Side-chain chemistry at a nanobody interface with a Paenibacillus DUF2533 protein

A surface that mixes charged, nonpolar and backbone groups poses a problem of compensation: a binder must repay each polar group for the water it displaces while fitting closely against the rest. The site on this DUF2533 domain-containing protein from Paenibacillus presented such a mixture across its helices and an adjoining loop.

Target sequence: MNVHEAITNHTRKQNAHLERFLELENEREAAIEEAIALCIAGEPFSVDAINAATDRINRHARNGISPTRVHVTPDMVREAARKKLK

Starting nanobody sequence: DVQLVESGGGLVQPGGSLRLSCAASGFTSSIDAMGWFRQAPGKEREFIGSIDVGTGITFYAVSEKGRFTISRDNSKNTLYLQMNSLRPEDTAVYYCAAAGFGSRGKYDYWGQGTLVTVSS

Predicted structure:
Amino acid sequence: MNVHEAITNHTRKQNAHLERFLELENEREAAIEEAIALCIAGEPFSVDAINAATDRINRHARNGISPTRVHVTPDMVREAARKKLK
Amino acid sequence: DVQLVESGGGLVQPGGSLRLSCAASGFTSSIDAMGWFRQAPGKEREFIGSIDVGTGITFYAVSEKGRFTISRDNSKNTLYLQMNSLRPEDTAVYYCAAAGFGSRGKYDYWGQGTLVTVSS
């Protein structure tokens, strides 16, 4: 493997890593939107699906360079719902 | 809600150094990442660099060429920008930004900015 091939392979690996991160992020964001909608409607909501996705994102970050996400508490969902009602 | 307040801007001579601070307050446990941007007169806002809160990993815009260093004090929720070898073209308003809960990594929170002027 020459220097050009090594650089090209590294770039492709990093791009694939970030593409996978974006898929995981979209899954988490969908769970967040659902929890916020329930909260606004006055319905019971859970953060479990959100945090399962958070865990997948954070495990993915151990295998490459990509963002991590904080775990979500019910208060964070309530704060976000309150902001939307403004 | 998250509030960001920059400080440390001012007048500095070419070749000098300056350290900017950004204090975060409010619902800071929701912050995933923080970053620095700048806007020179008549130009679009320019990304300088960012830090991932969970890992501490930093990313810098290629144009910075190692003159700027981003760091964060976890205990104080304070972001820093150390700027060295300053040039007149670094003159700009410098903004602190944060990516919070549900933002998809977009910077939803912004400070008021702090002016840095580099001139003789």
């Amino acid at each position: 493997m020459n220097v050009h091939e090594a650089i090209t392979n590294h770039t492709r690996k990093q791009n694939a890593h970030l593409e996978r991160f974006l898929e995981l992020e979209n899954e988490r964001e969908a769970a967040i939107e659902e929890a916020i909608a329930l909260c606004i409607a006055g319905e019971p909501f859970s953060v479990d699906a959100i945090n399962a996705a958070t865990d997948r994102i954070n495990r993915h970050a151990r295998n490459g360079i990509s963002p991590t996400r904080v775990h979500v508490t019910p208060d964070m969902v309530r704060e976000a719902a309150r902001k939307k009602l403004k | 809600d998250v509030q960001l307040v920059e400080s440390g801007g001012g007048l500095v001579q070419p070749g000098g150094s300056l350290r900017l601070s950004c204090a975060a307050s409010g619902f800071t446990s929701s912050i995933d990442a923080m970053g620095w941007f700048r806007q020179a007169p008549g130009k679009e806002r320019e990304f300088i660099g960012s830090i991932d809160v969970g890992t501490g990993i930093t990313f810098y815009a290629v144009s910075e060429k190692g003159r700027f260093t981003i760091s964060r004090d976890n205990s104080k929720n304070t972001l820093y920008l150390q700027m060295n070898s300053l040039r007149p073209e670094d003159t700009a308003v410098y903004y602190c930004a944060a990516a919070g809960f549900g933002s998809r990594g977009k910077y939803d929170y912004w400070g008021q900015g702090t002016l840095v002027t580099v001139s003789s």

All structures and changes in binding described here were computed, and none was checked by experiment. Numbering is sequential along each chain and follows no antibody scheme. Each variant was made from the incumbent, the best nanobody up to that point.

The first mutation, Ser103Gly, removed a small CDR3 side chain that grazed the target's Glu29. The variant ranked far worse than the starting design and could not be placed reliably on the target. So slight a contact explained little, though glycine may have loosened the loop.

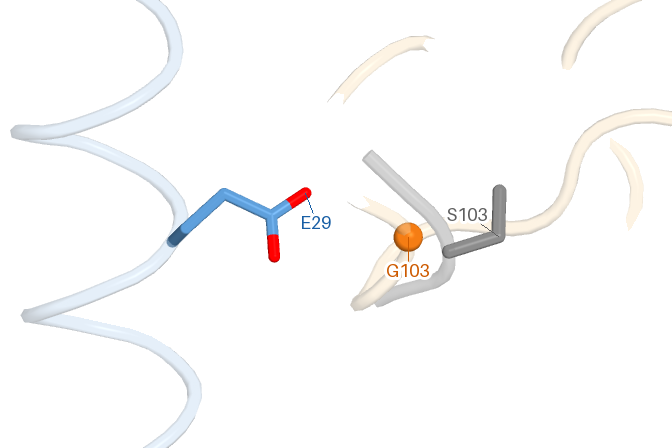
Ser103Gly beside target Glu29, with the old side chain in gray, the new in orange and target residues in blue. These views use one predicted model apiece and draw its polar contacts as dashes; some don't hold up in repeat predictions, and the text doesn't count them.

Asp52Asn altered a CDR2 residue that hydrogen-bonded to both the backbone and side chain of the target's Thr68. Predicted binding was far worse, with no dependable pose. Asparagine replaces one accepting oxygen with a donor and removes the charge, which probably spoiled that pairing.

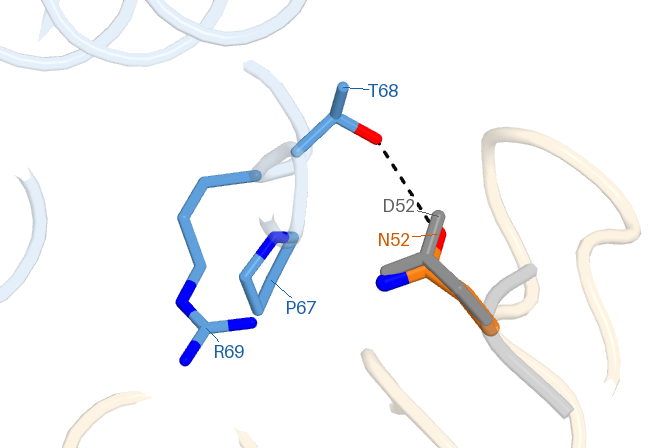
Asp52Asn with target Pro67, Thr68 and Arg69.

Arg104Thr/Gly105Gln changed two CDR3 residues. Arg104 had hydrogen-bonded to the target's Asn26, lain against its Glu29 and formed a salt bridge with its Glu33, while Gly105 brushed its Arg69. The pair ranked worse and left the pose uncertain. Lost charge pairing was a plausible cause, although either mutation could have contributed.

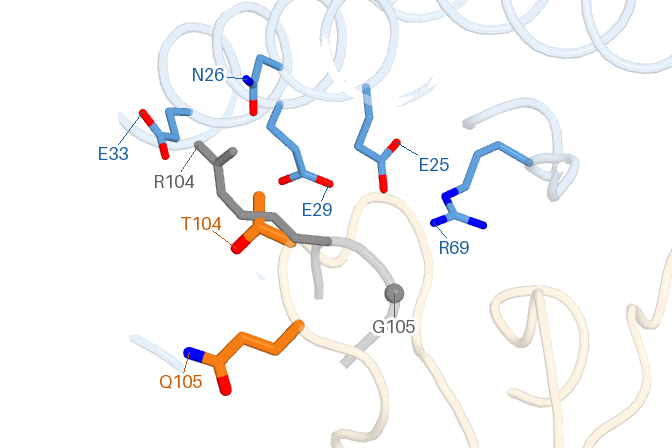
Arg104Thr/Gly105Gln laid onto the incumbent's pose, with target Glu25, Asn26, Glu29, Glu33 and Arg69.

Ser30His/Arg104Gly replaced the same arginine along with a CDR1 serine lying lightly against the target's Val70 and Met76. This variant also ranked worse. No clear binding mode emerged, again consistent with the acidic helix favoring a positive partner.

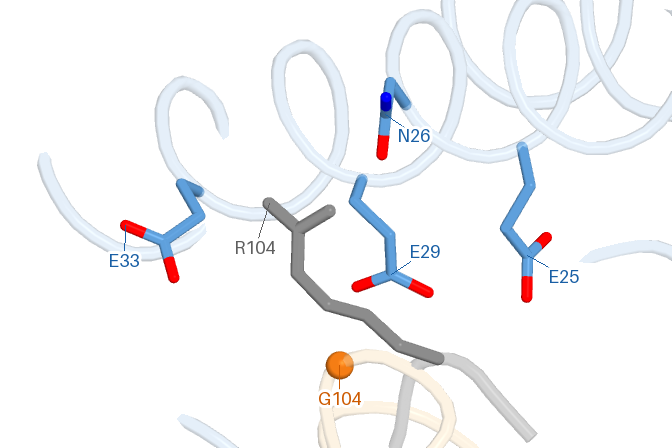
Arg104Gly with target Glu25, Asn26, Glu29 and Glu33.

Gly54Ser/Arg104Asn put a neutral amide at that arginine's position and enlarged a CDR2 glycine bordering the target's Thr68. It was far inferior by the score, and its placement was unresolved. Every variant lacking Arg104 had lost ground, but none isolated its contribution.

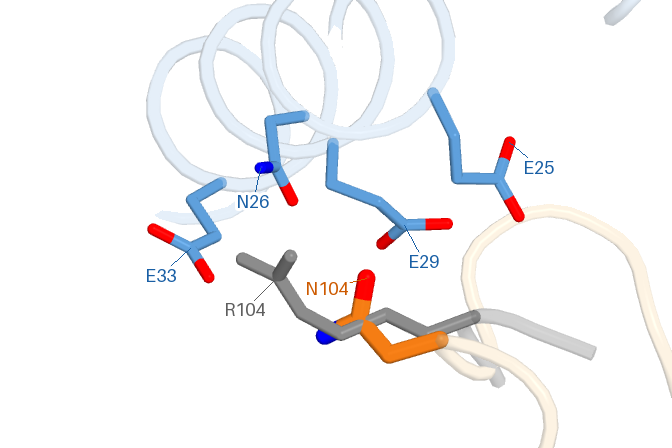
Arg104Asn laid onto the incumbent's pose, with target Glu25, Asn26, Glu29 and Glu33.

In CDR2, Thr55Ser/Ile57Phe changed residues that skimmed the target's Thr68 and Ile65, respectively. The combination was predicted to be very damaging and gave no trustworthy pose. Both original side chains were beta-branched and may have supported the loop's shape, but their faint contacts offered no explanation.

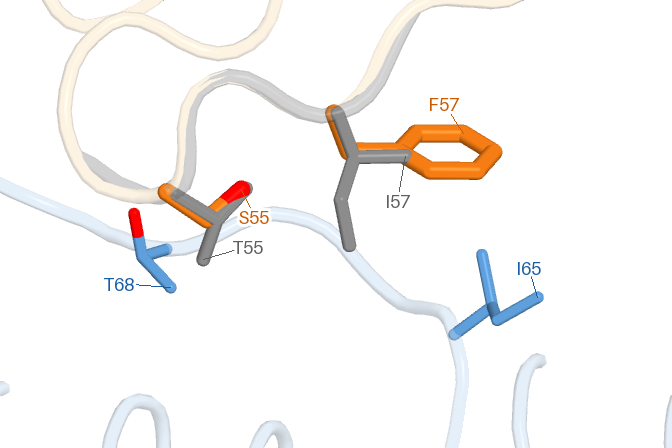
Thr55Ser/Ile57Phe laid onto the incumbent's pose, with target Ile65 and Thr68.

Gly54Leu added a bulky side chain where glycine had scarcely reached the target's Thr68. It was predicted to be tolerated, ranking about the same, and was not carried forward. Leucine rested against the target's Thr68 and Val70, so there was apparently room here, but extra contact did not guarantee a gain.

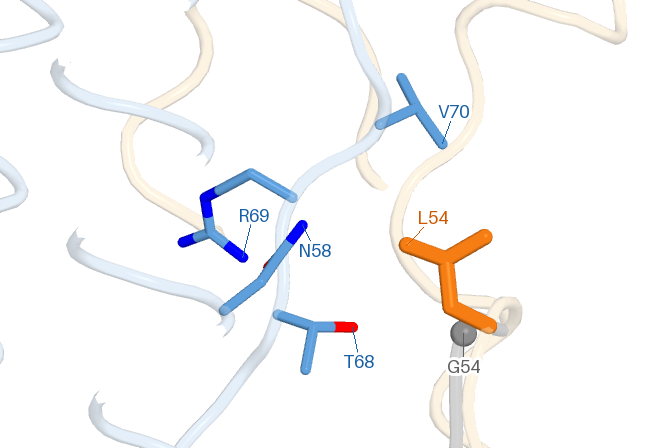
Gly54Leu with target Asn58, Thr68, Arg69 and Val70.

Gly105Ser changed only the CDR3 glycine next to the target's Arg69. The variant ranked far worse, without a convincing pose. Glycine allows backbone angles that are costly for other residues, and the loop may have relied on that freedom.

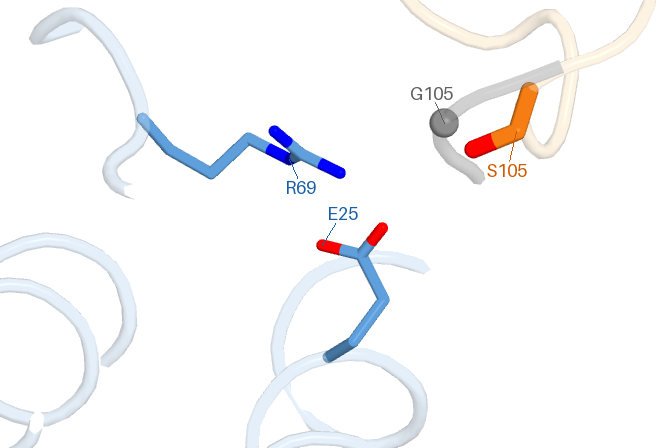
Gly105Ser with target Glu25 and Arg69.

Phe27Met/Gly105Gln replaced that glycine together with a CDR1 ring resting on the target's Asp75, Met76 and Glu79. It was predicted to bind far worse, and no reliable complex was obtained. Lost aromatic packing, a strained CDR3 or both could have been responsible.

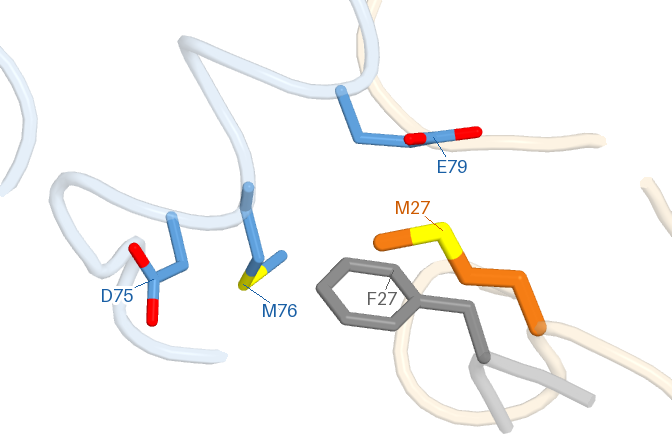
Phe27Met with target Asp75, Met76 and Glu79.

Ile57Ser/Phe101Trp shortened the CDR2 residue near the target's Ile65 and enlarged a CDR3 ring seated among its Ile32, Val72, Met76, Val77 and Ala80. The variant ranked far better and became the incumbent. Ser57 made no lasting contact, while Trp101 met the same nonpolar residues as phenylalanine had. The larger indole probably filled this patch more completely, although this comparison could not separate the mutations.

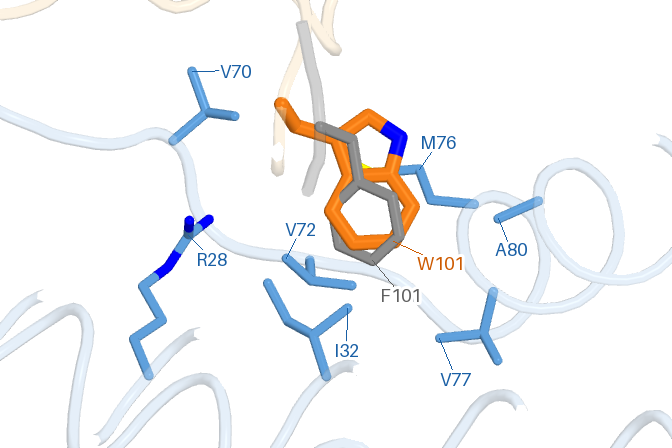
Phe101Trp with target Ile32, Val72, Met76, Val77 and Ala80.

Ala99Ile/Gly102Arg followed in CDR3, where Ala99 had no persistent target contact and Gly102 lightly touched the target's Arg28, Glu29 and Ile32. The pair was predicted to be advantageous, and both mutations were kept. Arg102 formed a salt bridge with the target's Glu29 and leaned on its Ile32, while the binder's Asp52 gained packing against target Thr68. Arginine's charged tip and aliphatic stem seemed suited to this acidic and nonpolar boundary. Ile99 stayed off the target but may have helped indirectly.

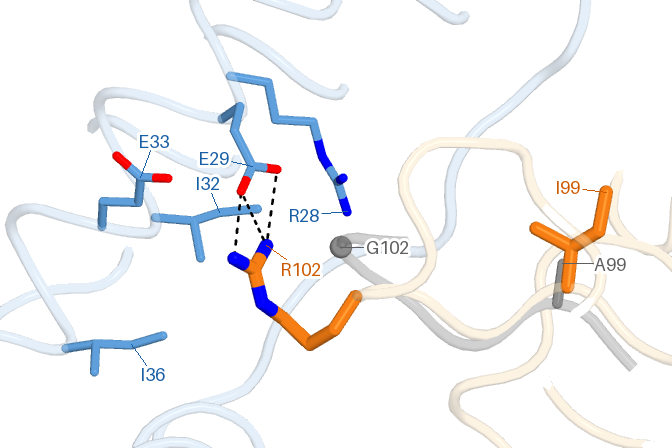
Ala99Ile/Gly102Arg with target Arg28, Glu29, Ile32, Glu33 and Ile36.

Trp101Phe/Gly105Ser changed the indole lying against the target's Ile32, Val72, Met76 and Ala80, plus the glycine grazing its Glu25 and Arg69. The result ranked far worse. Phe101 missed target Ala80, and the binder's Asp52 lost its added packing. New hydrogen bonds from the binder's Ser105, Asp1 and Tyr109 to the target's Arg69, Glu79 and Lys83, respectively, evidently did not compensate.

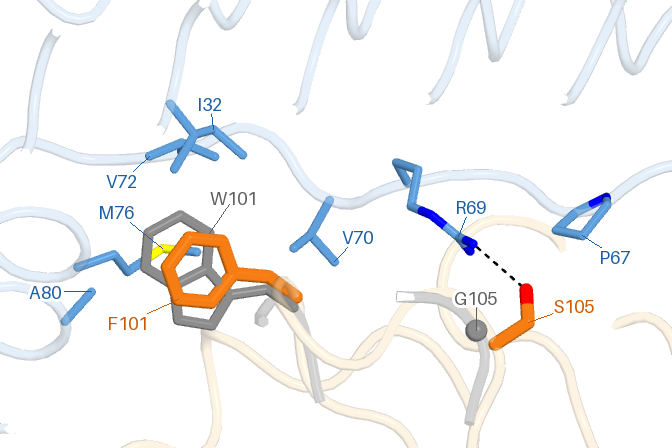
Trp101Phe/Gly105Ser with target Ile32, Arg69, Val72, Met76 and Ala80.

Trp101Phe alone shrank the ring on that same patch. It ranked worse, isolating a benefit of tryptophan. Phe101 again missed target Ala80, although the binder's Arg102 now reached target Ile36 and Ala80, and its Arg104 paired with target Glu29. The milder loss suggested that Gly105Ser had added harm in the preceding variant.

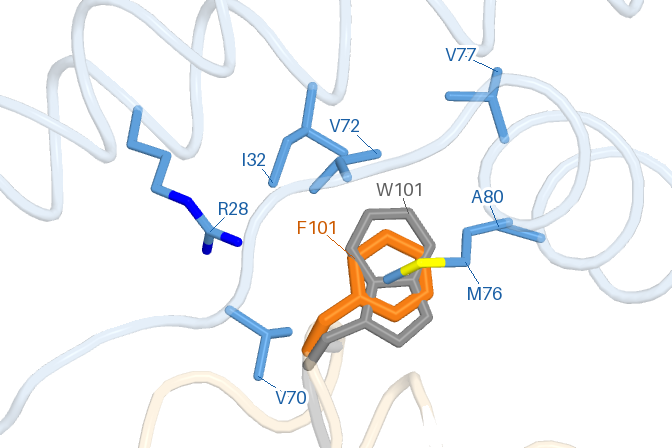
Trp101Phe with target Ile32, Val72, Met76, Val77 and Ala80.

Ser30Thr added a methyl group to the CDR1 serine at the edge of the target's Val70 and Met76. Superior by the score, this variant became the incumbent. Thr30 settled against target Met76, probably extending the nonpolar contact while retaining a hydroxyl.

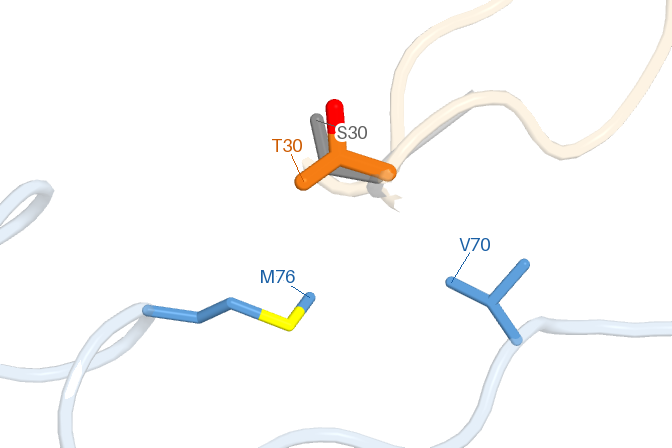
Ser30Thr with target Val70 and Met76.

Asp52Thr/Gly105Phe replaced the aspartate hydrogen-bonded and packed against the target's Thr68, and the glycine near its Arg69. Predicted binding was far worse. The nanobody adopted a different pose, with Thr52 only brushing target Thr68 and Phe105 finding no stable partner. Lost hydrogen bonds and an altered CDR3 were both plausible causes, given the earlier single mutations.

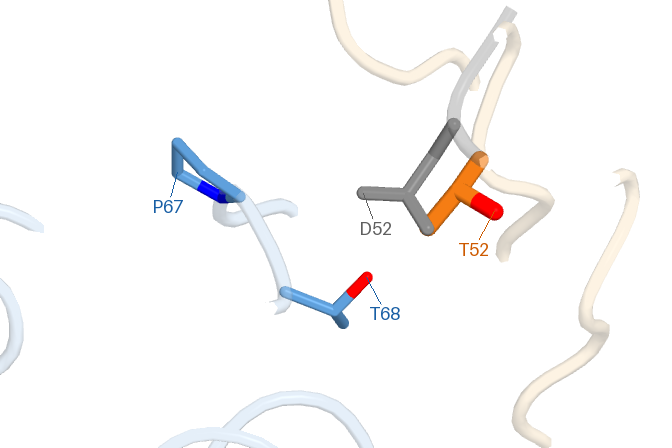
Asp52Thr with target Pro67 and Thr68.

Trp101Phe/Arg102Gly reduced the ring on the nonpolar patch and removed an arginine that, in this incumbent, paired with the target's Glu29 and Glu33 and lay along its Ile32. The variant ranked far worse. Gly102 made no sustained contact, and the binder's Asp52 lost its packing on target Thr68. Phe101 touched the whole patch, including target Val77 and Ala80, so the loss likely reflected a smaller ring surface together with the missing salt bridges.

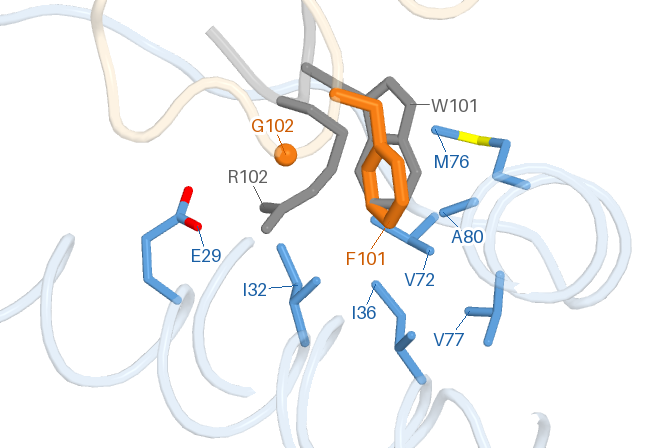
Trp101Phe/Arg102Gly with target Glu29, Ile32, Val72, Met76, Val77 and Ala80.

Trp101Val substituted a small branched side chain for the indole contacting the target's Ile32, Val72, Met76 and Ala80. It was predicted to be severely damaging, and no pose could be assigned with confidence. Nonpolar character alone seemed insufficient, since the order of tryptophan, phenylalanine and valine followed their size.

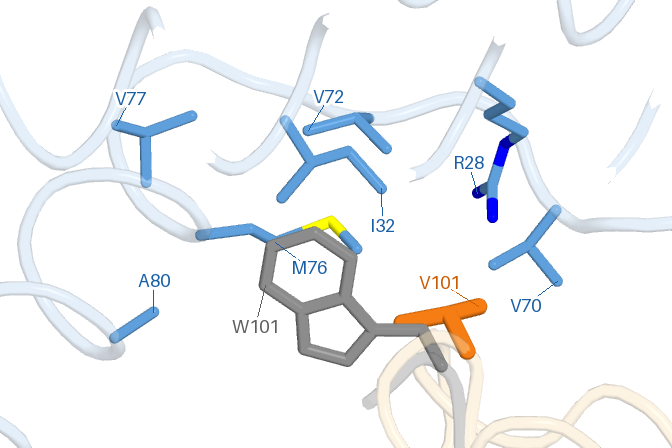
Trp101Val laid onto the incumbent's pose, with target Ile32, Val72, Met76 and Ala80.

Ile31Tyr changed a CDR1 residue in marginal contact with the target's Val70. The variant was far inferior by the score. Tyrosine touched that valine just as faintly, so the contacts did not explain the result.

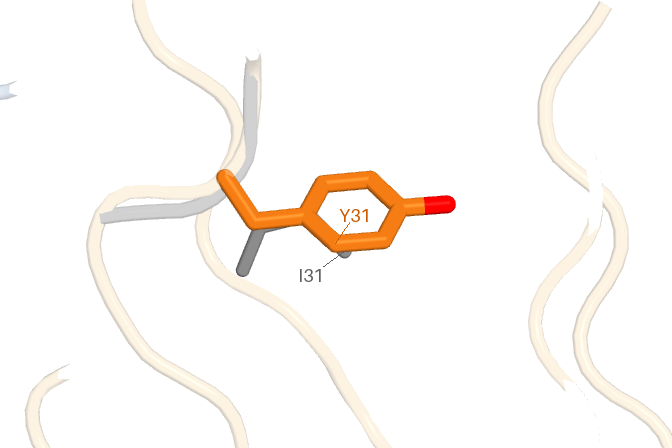
Ile31Tyr, with no target residue close enough to be drawn.

The best design overall carried Ser30Thr/Ile57Ser/Ala99Ile/Phe101Trp/Gly102Arg. It ranked far better than the start, and its interface was predicted with confidence.

Final nanobody sequence: DVQLVESGGGLVQPGGSLRLSCAASGFTSTIDAMGWFRQAPGKEREFIGSIDVGTGSTFYAVSEKGRFTISRDNSKNTLYLQMNSLRPEDTAVYYCAAIGWRSRGKYDYWGQGTLVTVSS

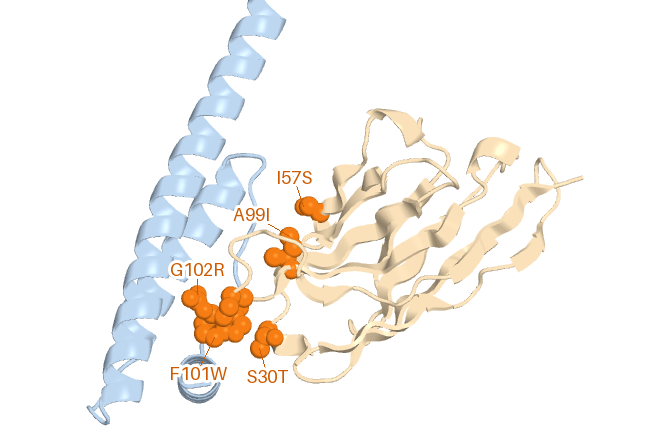
The final complex, with the target in pale blue, the binder in pale orange and side chains that differ from the start as orange spheres.

For this target, the predictions favored a large aromatic side chain at binder position 101, with tryptophan covering the target's Ile32, Val72, Met76 and Ala80. Beside it, they favored arginines at 102 and 104 to pair with the target's Glu29 and Glu33. The target's loop was held by the binder's Asp52, hydrogen-bonded to target Thr68, and by its Asp32, which was never varied and engaged target Arg69 and the backbone of target Val70. At the rim, threonine at binder position 30 suited the target's Met76.

The predictions disfavored shrinking binder residue 101, replacing the carboxylate at 52, or making combinations that removed either arginine. They also favored retaining the binder's Ile31, Ser103 and Gly105, where single substitutions were costly even though the original residues hardly touched the target.